The starting design was an antibody Fv, a heavy and a light variable domain, modelled against a cupredoxin domain-containing protein from Silvimonas. Nothing was tested at the bench: all structures and effects on binding are model predictions.

Target: MRKHLLALALASAALTATAWAEEPYEIKIEFKDGKASPTELVVPTGKKIRVVVSNTGSQAVEFESTQLRKEKVLGPGVTSSVILAPLSAGEYTWFDDFHQTTAKGKIIAK

Starting design: VH: QVQLQQPGTDLVKPGASVKLSCKASGYNVLIRAIHWVKQRPGQGLEWIGNILPLNGDTNQNEKFKNKATLTVDKSSSTAYMHLSSLTSEDSAVYYCAIGLPRILYWGQGTTLTVSS VL: DIVMTQSQKFMSTSVGDRVSVTCKASQNIDDYVAWYQQKPGQSPKALIYSASNRYSGVPDRFTGSGSGTDFTLTISDVQSEDLTEYFCEQSFSPKATFGGGTKLEIK

Here is the predicted structure of the unmutated complex.
Amino acid sequence: MRKHLLALALASAALTATAWAEEPYEIKIEFKDGKASPTELVVPTGKKIRVVVSNTGSQAVEFESTQLRKEKVLGPGVTSSVILAPLSAGEYTWFDDFHQTTAKGKIIAK
Amino acid sequence: QVQLQQPGTDLVKPGASVKLSCKASGYNVLIRAIHWVKQRPGQGLEWIGNILPLNGDTNQNEKFKNKATLTVDKSSSTAYMHLSSLTSEDSAVYYCAIGLPRILYWGQGTTLTVSS
Amino acid sequence: DIVMTQSQKFMSTSVGDRVSVTCKASQNIDDYVAWYQQKPGQSPKALIYSASNRYSGVPDRFTGSGSGTDFTLTISDVQSEDLTEYFCEQSFSPKATFGGGTKLEIK
């Protein structure tokens, strides 16, 4: 079974190469009972972005951005993610649709 | 519900400028992006850009950066698109639309005719 | 830019038929596709969002399917009012792009 170890090593090298090619830039937003944290997040332009959204409160949350064309409903205790296409430089507003005035912020692409 | 109101027609001469309006009314219209889309007769839809009424931030198609300027009057919830240096290529229907967020809700469009 | 291609500009059908309109994206856009109906002289009307969800008030004979790059709008039991034009749209990017449209005509 020495040839299986060589095949696994080659498969591992291929997997590591693909992992390096398209890793999204990751940011995290926590929503809790009408609050969001952090409210400002900086991301690079030209890369895919993974926005990890968590609801750590007891009420439903809806992550929403009309500039980014995104929405995601989160029940209590749920964590999910939203993938963004590469962004041009600028600011992109987001909010919790159920707490629009208190749970809001922006993603800053530069 | 959300409503968008646009003037039906406008007739202008080559070389002039025009300011097209889009009045938004309804729930939460200030926090929703207003999009502008061009449609020439018998042709497809072409995205010009959008503006967020809350803060005036814009995203714009590079093709239109020297043709169209997007502004908003927050107090009246009215978006404006200023088109400069008009030619016959600018004759089209211009729609405004509200992003919800994964679909567009369209105004009735303004037919712009550029003719001597 | 993300290119949305509707390969057939015209399709012939009859009232009562089942017809499928296709749309191809130049890259993976997950389910960020909307479909619109546009009658002559009117603005586009929303039909489908998120590839498969009907917009409010849309008859159930309109169904959307697909993900990734290949998307389909299917009209079952075609009605005479359905003989008009259909566009797909991608909303994966802030810069919206549209398919070139497919016009359904009577056979």

Numbering runs sequentially along each chain, without an antibody scheme. The binder sat over target residues E64 to E71, a loop and its flanking strands. Heavy I31 and A33 made backbone hydrogen bonds to target T66, and heavy R32 paired with target E64. Heavy P101 lay across the site, while heavy L104 and light E89 and S91 surrounded target R69. Light Y32 and F92 met target K70. Heavy L52 rested on target Q67 and T93, with heavy D57 near the like-charged target E91.

Each step modified the baseline, meaning the best design up to that point.

## Step 1: heavy 52 and 104

Replacing L with I at heavy positions 52 and 104 was expected to weaken binding greatly. The leucines, in CDR-H2 and CDR-H3, had touched target Q67, T93 and R69, and the variant could not be placed reliably. Isoleucine branches closer to the backbone, so shape may have mattered at either site.

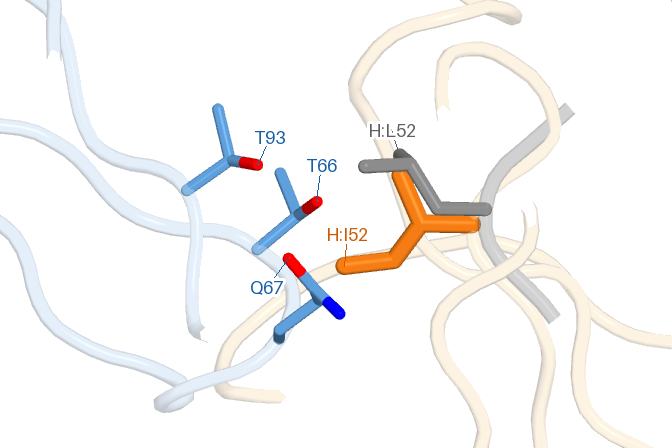
Heavy L to I at 52, laid onto the earlier pose by target T66, Q67 and T93, with the old side chain gray, the new orange and target residues blue. Dashes in these pictures mark polar contacts in a single prediction; the text goes by what most predictions agree on, which may be fewer bonds.

## Step 2: heavy 101, light 89 and 91

P to Q at heavy position 101, with E to Y at light 89 and S to W at light 91, left the predicted hold much looser than the baseline's. The binder shifted pose. Q101 only grazed residues that proline had covered, Y89 gave up the salt bridge to target R69, and W91 lay against target E71 instead of R69. Dismantling the arginine's surroundings was a plausible cause.

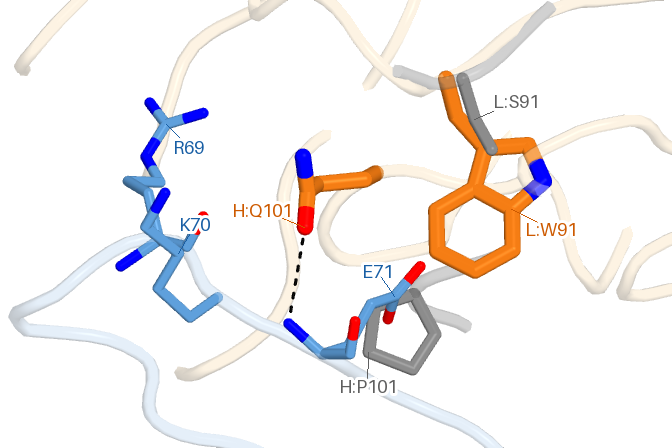
Heavy P to Q at 101 and light S to W at 91 near target R69, K70 and E71, with the old binder laid onto the new pose.

## Step 3: heavy 52, 101 and 103

Computationally, the binder carrying L to V at heavy position 52, P to V at 101 and I to L at 103 bound far less favorably than the baseline. No dependable pose emerged. I103 had hardly reached target R69, so suspicion fell more on shortening L52 or losing the rigid proline ring.

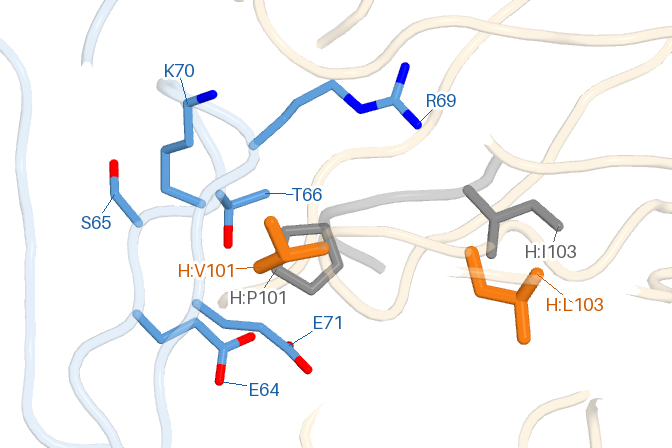
Heavy P to V at 101 and I to L at 103 beside target E64 to T66 and R69 to E71.

## Step 4: light 92

Predicted binding with F to Y at light position 92 held about level. This CDR-L3 residue kept its backbone hydrogen bond to target K70 and its contact with A85, suggesting that either ring served. Elsewhere, heavy N59 gained a hydrogen bond to target Y92 and heavy P101 lost packing against R69. The baseline kept phenylalanine.

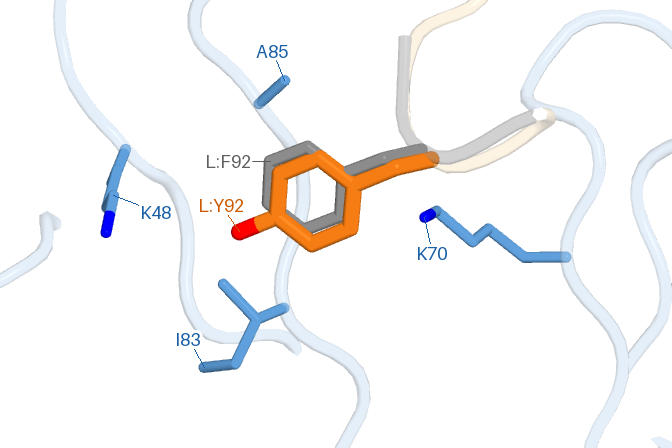
Light F to Y at 92 with target K48, K70, I83 and A85.

## Step 5: light 55

Taken on its own, Y to A at light position 55 appeared to favor binding in the model, and it entered the baseline. Neither side chain at this CDR-L2 position touched the target steadily, so the effect was presumably indirect. Heavy N55 gained a hydrogen bond to target T93, and heavy D57 gained a backbone bond to Q67 and a salt bridge to K106. Meanwhile, heavy N28 let go of target Q100, and heavy R32 of E64.

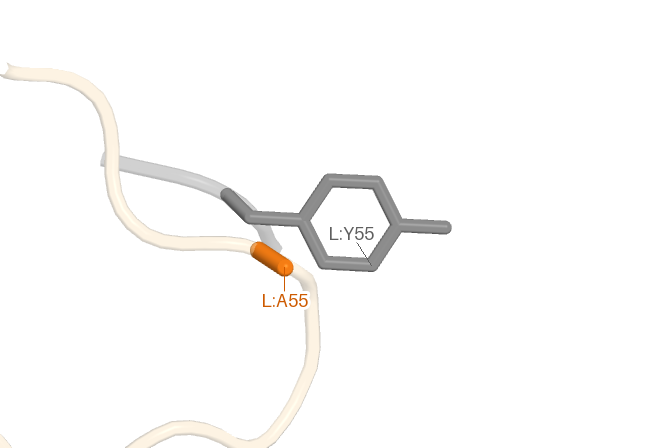
Light Y to A at 55, with no target residue close enough to draw.

## Step 6: heavy 32 and 52

After R to E at heavy position 32 and L to H at 52, the binder showed a large loss in predicted affinity. R32 had by now only brushed target T66, whereas L52 still lay against Q67 and T93. The variant had no trustworthy pose; an acid near target E64 or a polar ring replacing leucine could have been responsible.

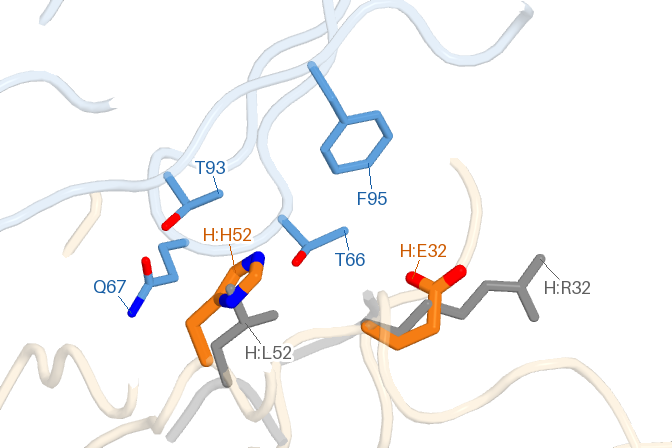
Heavy R to E at 32 and L to H at 52, laid onto the earlier pose by target T66, Q67, T93 and F95.

## Step 7: heavy 32 and 100, light 94

R to N at heavy position 32, L to I at heavy 100 and P to E at light 94 were expected to weaken binding sharply. The model could not settle on a pose. Heavy L100 had bonded to target R69 through its backbone, and light P94 had nestled against target L68, L87 and Y92, a hydrophobic patch probably ill suited to a charge.

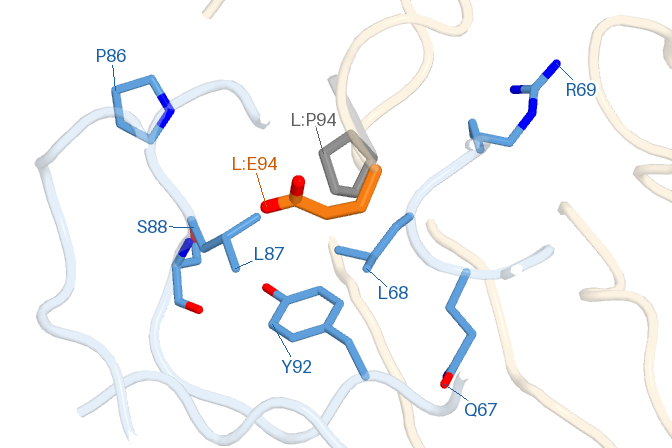
Light P to E at 94, laid onto the earlier pose by target Q67 to R69, P86 to S88 and Y92.

## Step 8: heavy 100, light 32 and 91

L to Y at heavy position 100, with Y to W at light 32 and S to K at light 91, greatly loosened the modelled hold. The original residues had met target R69 and K70, and the variant's placement was uncertain. Every replacement added bulk, and lysine may also have been repelled by this positive stretch.

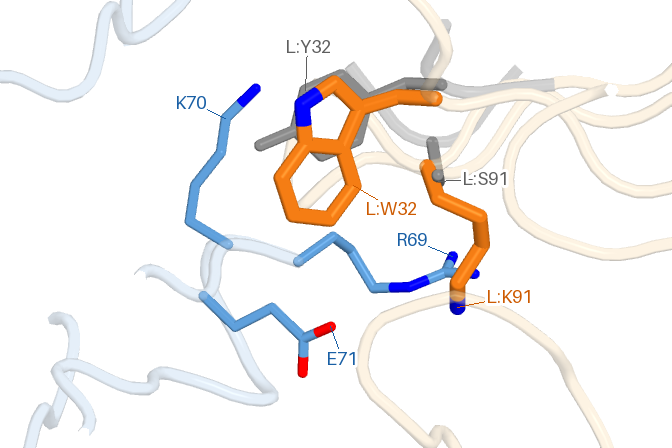
Light Y to W at 32 and S to K at 91, laid onto the earlier pose by target R69, K70 and E71.

## Step 9: heavy 52 and 103

Computationally, the binder with L to N at heavy position 52 and I to Y at 103 bound far worse than the baseline. It found no convincing pose. Asparagine removed nonpolar surface that had faced target Q67 and T93, although the larger ring near R69 might also have interfered.

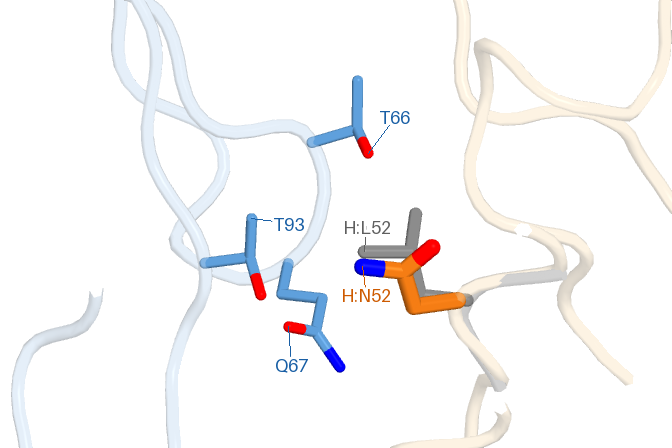
Heavy L to N at 52, laid onto the earlier pose by target T66, Q67 and T93.

## Step 10: heavy 32 and 99

Predicted binding with R to Y at heavy position 32 and G to D at 99 worsened greatly. Both original residues had only skimmed target T66. Y32 now hydrogen-bonded to target Q100, while D99 made a backbone bond to T66 and a salt bridge to R69. However, heavy N55 and D57 lost their links to target T93, Q67 and K106, so the local gains may have come at CDR-H2's expense.

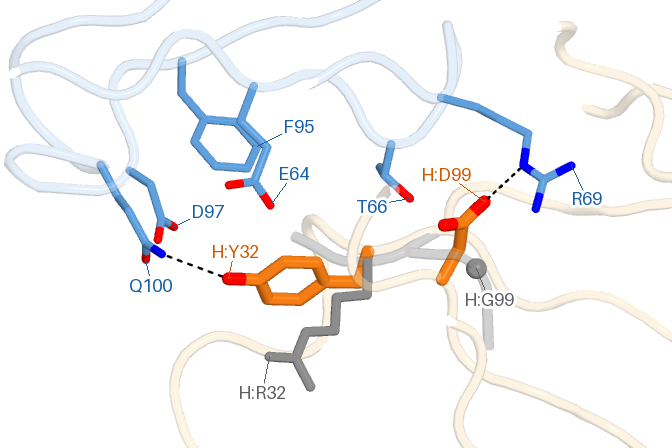
Heavy R to Y at 32 and G to D at 99 among target E64, T66, R69, F95, D97 and Q100.

## Step 11: heavy 52 and 100, light 91

Taken together, L to D at heavy position 52, L to R at heavy 100 and S to G at light 91 appeared to disfavor binding strongly in the model. D52 traded packing for a hydrogen bond to target T93. R100 exchanged the backbone bond to target R69 for salt bridges with E62, E64 and E71, and light G91 scarcely reached R69. Exposed charge pairs compete with water and may have been poor compensation.

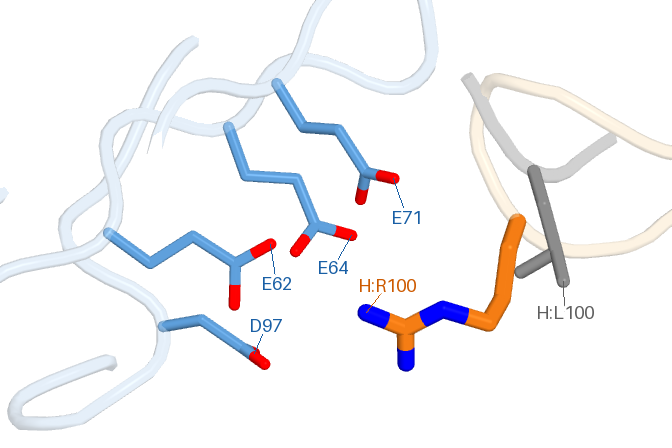
Heavy L to R at 100 with target E62, E64, E71 and D97.

## Step 12: heavy 99

After G to Y at heavy position 99, predicted affinity fell far below the baseline's. This CDR-H3 glycine had made little contact with target T66, yet replacing it alone left no reliable pose. It probably supplied clearance or a backbone shape that tyrosine could not match.

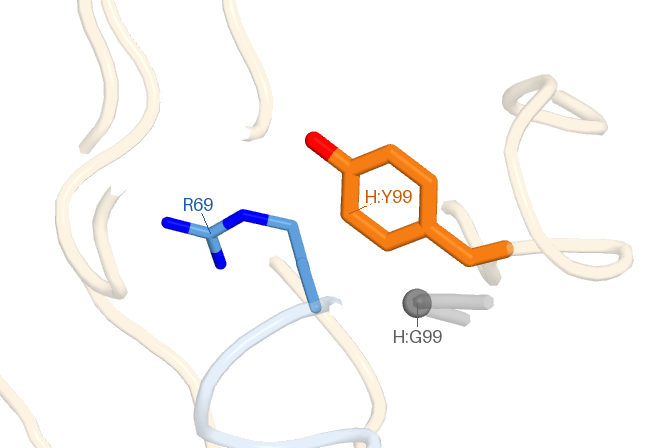
Heavy G to Y at 99 beside target R69.

## Step 13: heavy 57

D to M at heavy position 57 was expected to leave binding about as it was. Methionine lay against target E91, removing the like-charge encounter, but gave up the backbone bond to Q67 and the salt bridge to K106. These effects may have cancelled, and the baseline stayed unchanged.

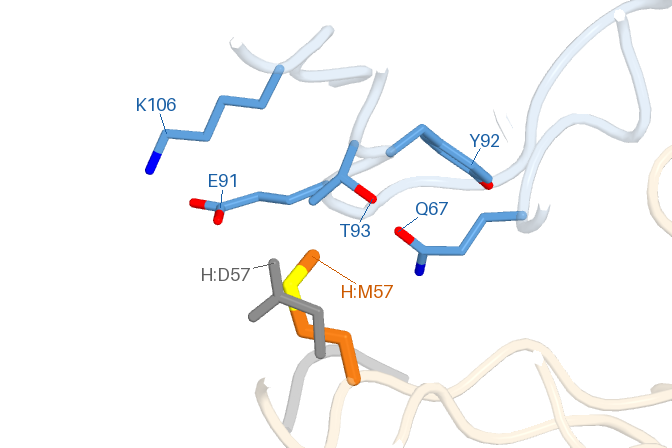
Heavy D to M at 57 with target Q67, E91, Y92, T93 and K106.

## Step 14: light 91

S to M at light position 91 left the predicted hold much looser. Methionine kept the contact with target R69 and added a backbone bond to K70, but heavy N55 and D57 lost their bonds to target T93, Q67 and K106. The longer side chain may have changed how the whole binder sat.

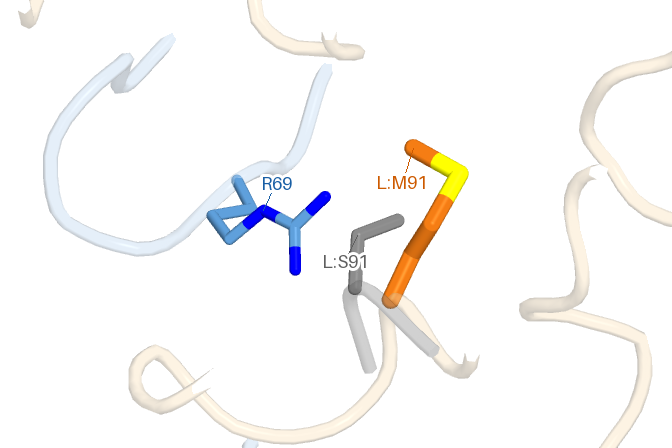
Light S to M at 91 beside target R69.

## Step 15: heavy 31 and 57

Computationally, the binder carrying I to V at heavy position 31 and D to N at 57 bound more favorably than the baseline, and succeeded it. V31 kept the backbone bond to target T66 and the contact with F95, but lost Q100. N57 gave up the aspartate's bonds and only brushed target Q67, E91 and T93. Relieving repulsion from E91 may have helped, though methionine had done that without a net gain, and neither replacement was tried alone.

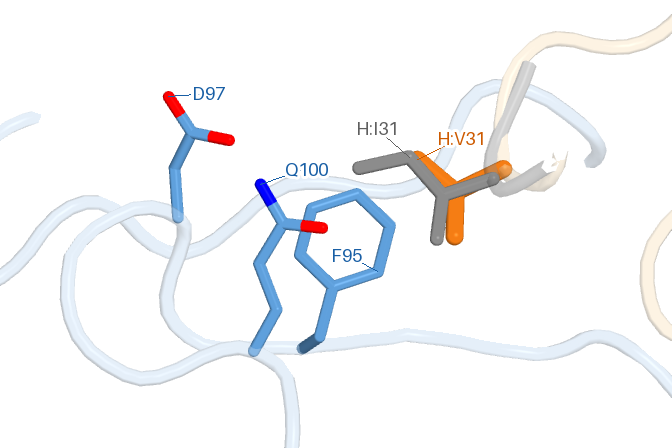
Heavy I to V at 31 near target F95, D97 and Q100.

## Step 16: heavy 33 and 100, light 93

Predicted binding with A to L at heavy position 33, L to F at heavy 100 and S to N at light 93 worsened steeply. No pose was credible. Light S93 had been marginal, but heavy A33 and L100 had made backbone bonds to target T66 and R69, where extra bulk could have prevented a close approach.

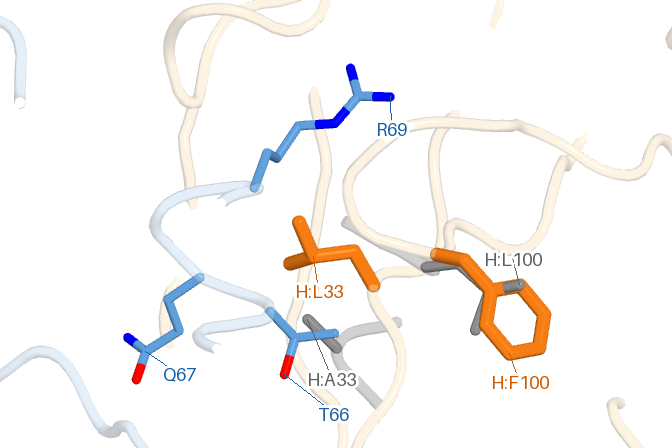
Heavy A to L at 33 and L to F at 100 with target T66, Q67 and R69.

## Step 17: heavy 99 and 101

In combination, G to K at heavy position 99 and P to W at 101 appeared highly unfavorable to modelled binding. Proline had fitted against target E64 and R69 to E71, with glycine just reaching T66. The variant could not be positioned with any certainty, consistent with crowding of CDR-H3.

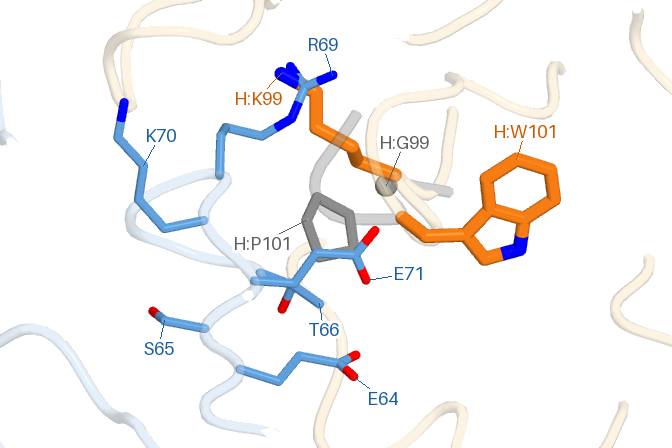
Heavy G to K at 99 and P to W at 101, laid onto the earlier pose by target E64 to T66 and R69 to E71.

## Step 18: heavy 32 and 104, light 94

After R to Y at heavy position 32, L to F at heavy 104 and P to V at light 94, the binder showed a gain in predicted affinity, and all three were kept. Y32 still only grazed target T66. F104 stayed against R69, where an aromatic ring can suit the positive charge, and V94 retained target L68 and Y92 but lost L87. Heavy N50 and N57 gained bonds to target Q67, while heavy N59 and R102 lost bonds to target Y92 and E71. No replacement could be credited separately, though the presence of Y32 here pointed to D99 as the likelier problem in step 10.

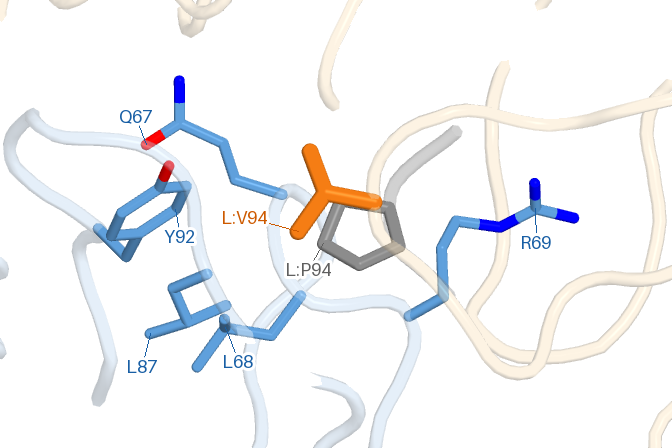
Light P to V at 94 with target Q67, L68, R69, L87 and Y92.

## The resulting design

The design from step 18 was the best overall, with a confidently modelled interface and far better predicted binding than the start. It carried heavy V31, Y32, N57 and F104, and light A55 and V94.

Final design: VH: QVQLQQPGTDLVKPGASVKLSCKASGYNVLVYAIHWVKQRPGQGLEWIGNILPLNGNTNQNEKFKNKATLTVDKSSSTAYMHLSSLTSEDSAVYYCAIGLPRIFYWGQGTTLTVSS VL: DIVMTQSQKFMSTSVGDRVSVTCKASQNIDDYVAWYQQKPGQSPKALIYSASNRASGVPDRFTGSGSGTDFTLTISDVQSEDLTEYFCEQSFSVKATFGGGTKLEIK

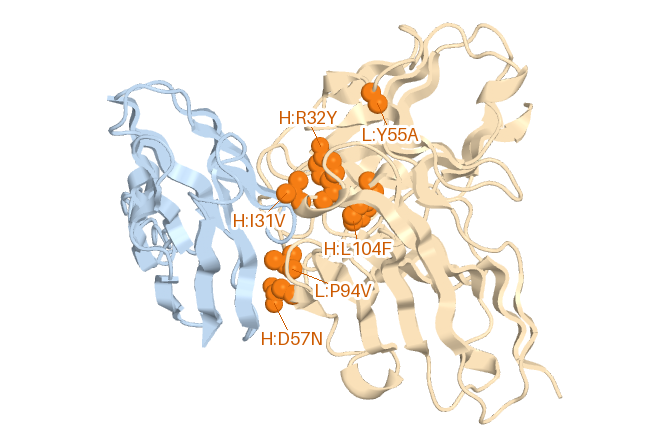
The whole final complex, target pale blue and binder pale orange, with side chains that differ from the start as orange spheres.

## What the target wants

The predictions favored a close fit around target T66 to K70. Target R69 took backbone bonds from heavy L100 and P101, an acid at light 89, a small serine at light 91 and a hydrophobic side chain at heavy 104. Compact nonpolar residues at heavy 31 and 33 presented their backbones to target T66, and aromatics at light 32 and 92 met K70.

Around target Q67, E91, Y92 and T93, the favored arrangement was leucine at heavy 52 among neutral hydrogen-bonding asparagines at heavy 50, 55, 57 and 59. A small nonpolar residue at light 94 suited target L68 and Y92.

The clearest things to avoid were bulk at heavy 99 and light 91, each shown by a single replacement. Every variant altering heavy L52, L100 or P101 also fared much worse, though always alongside other changes. New salt bridges did not ensure better predicted binding when existing contacts were lost.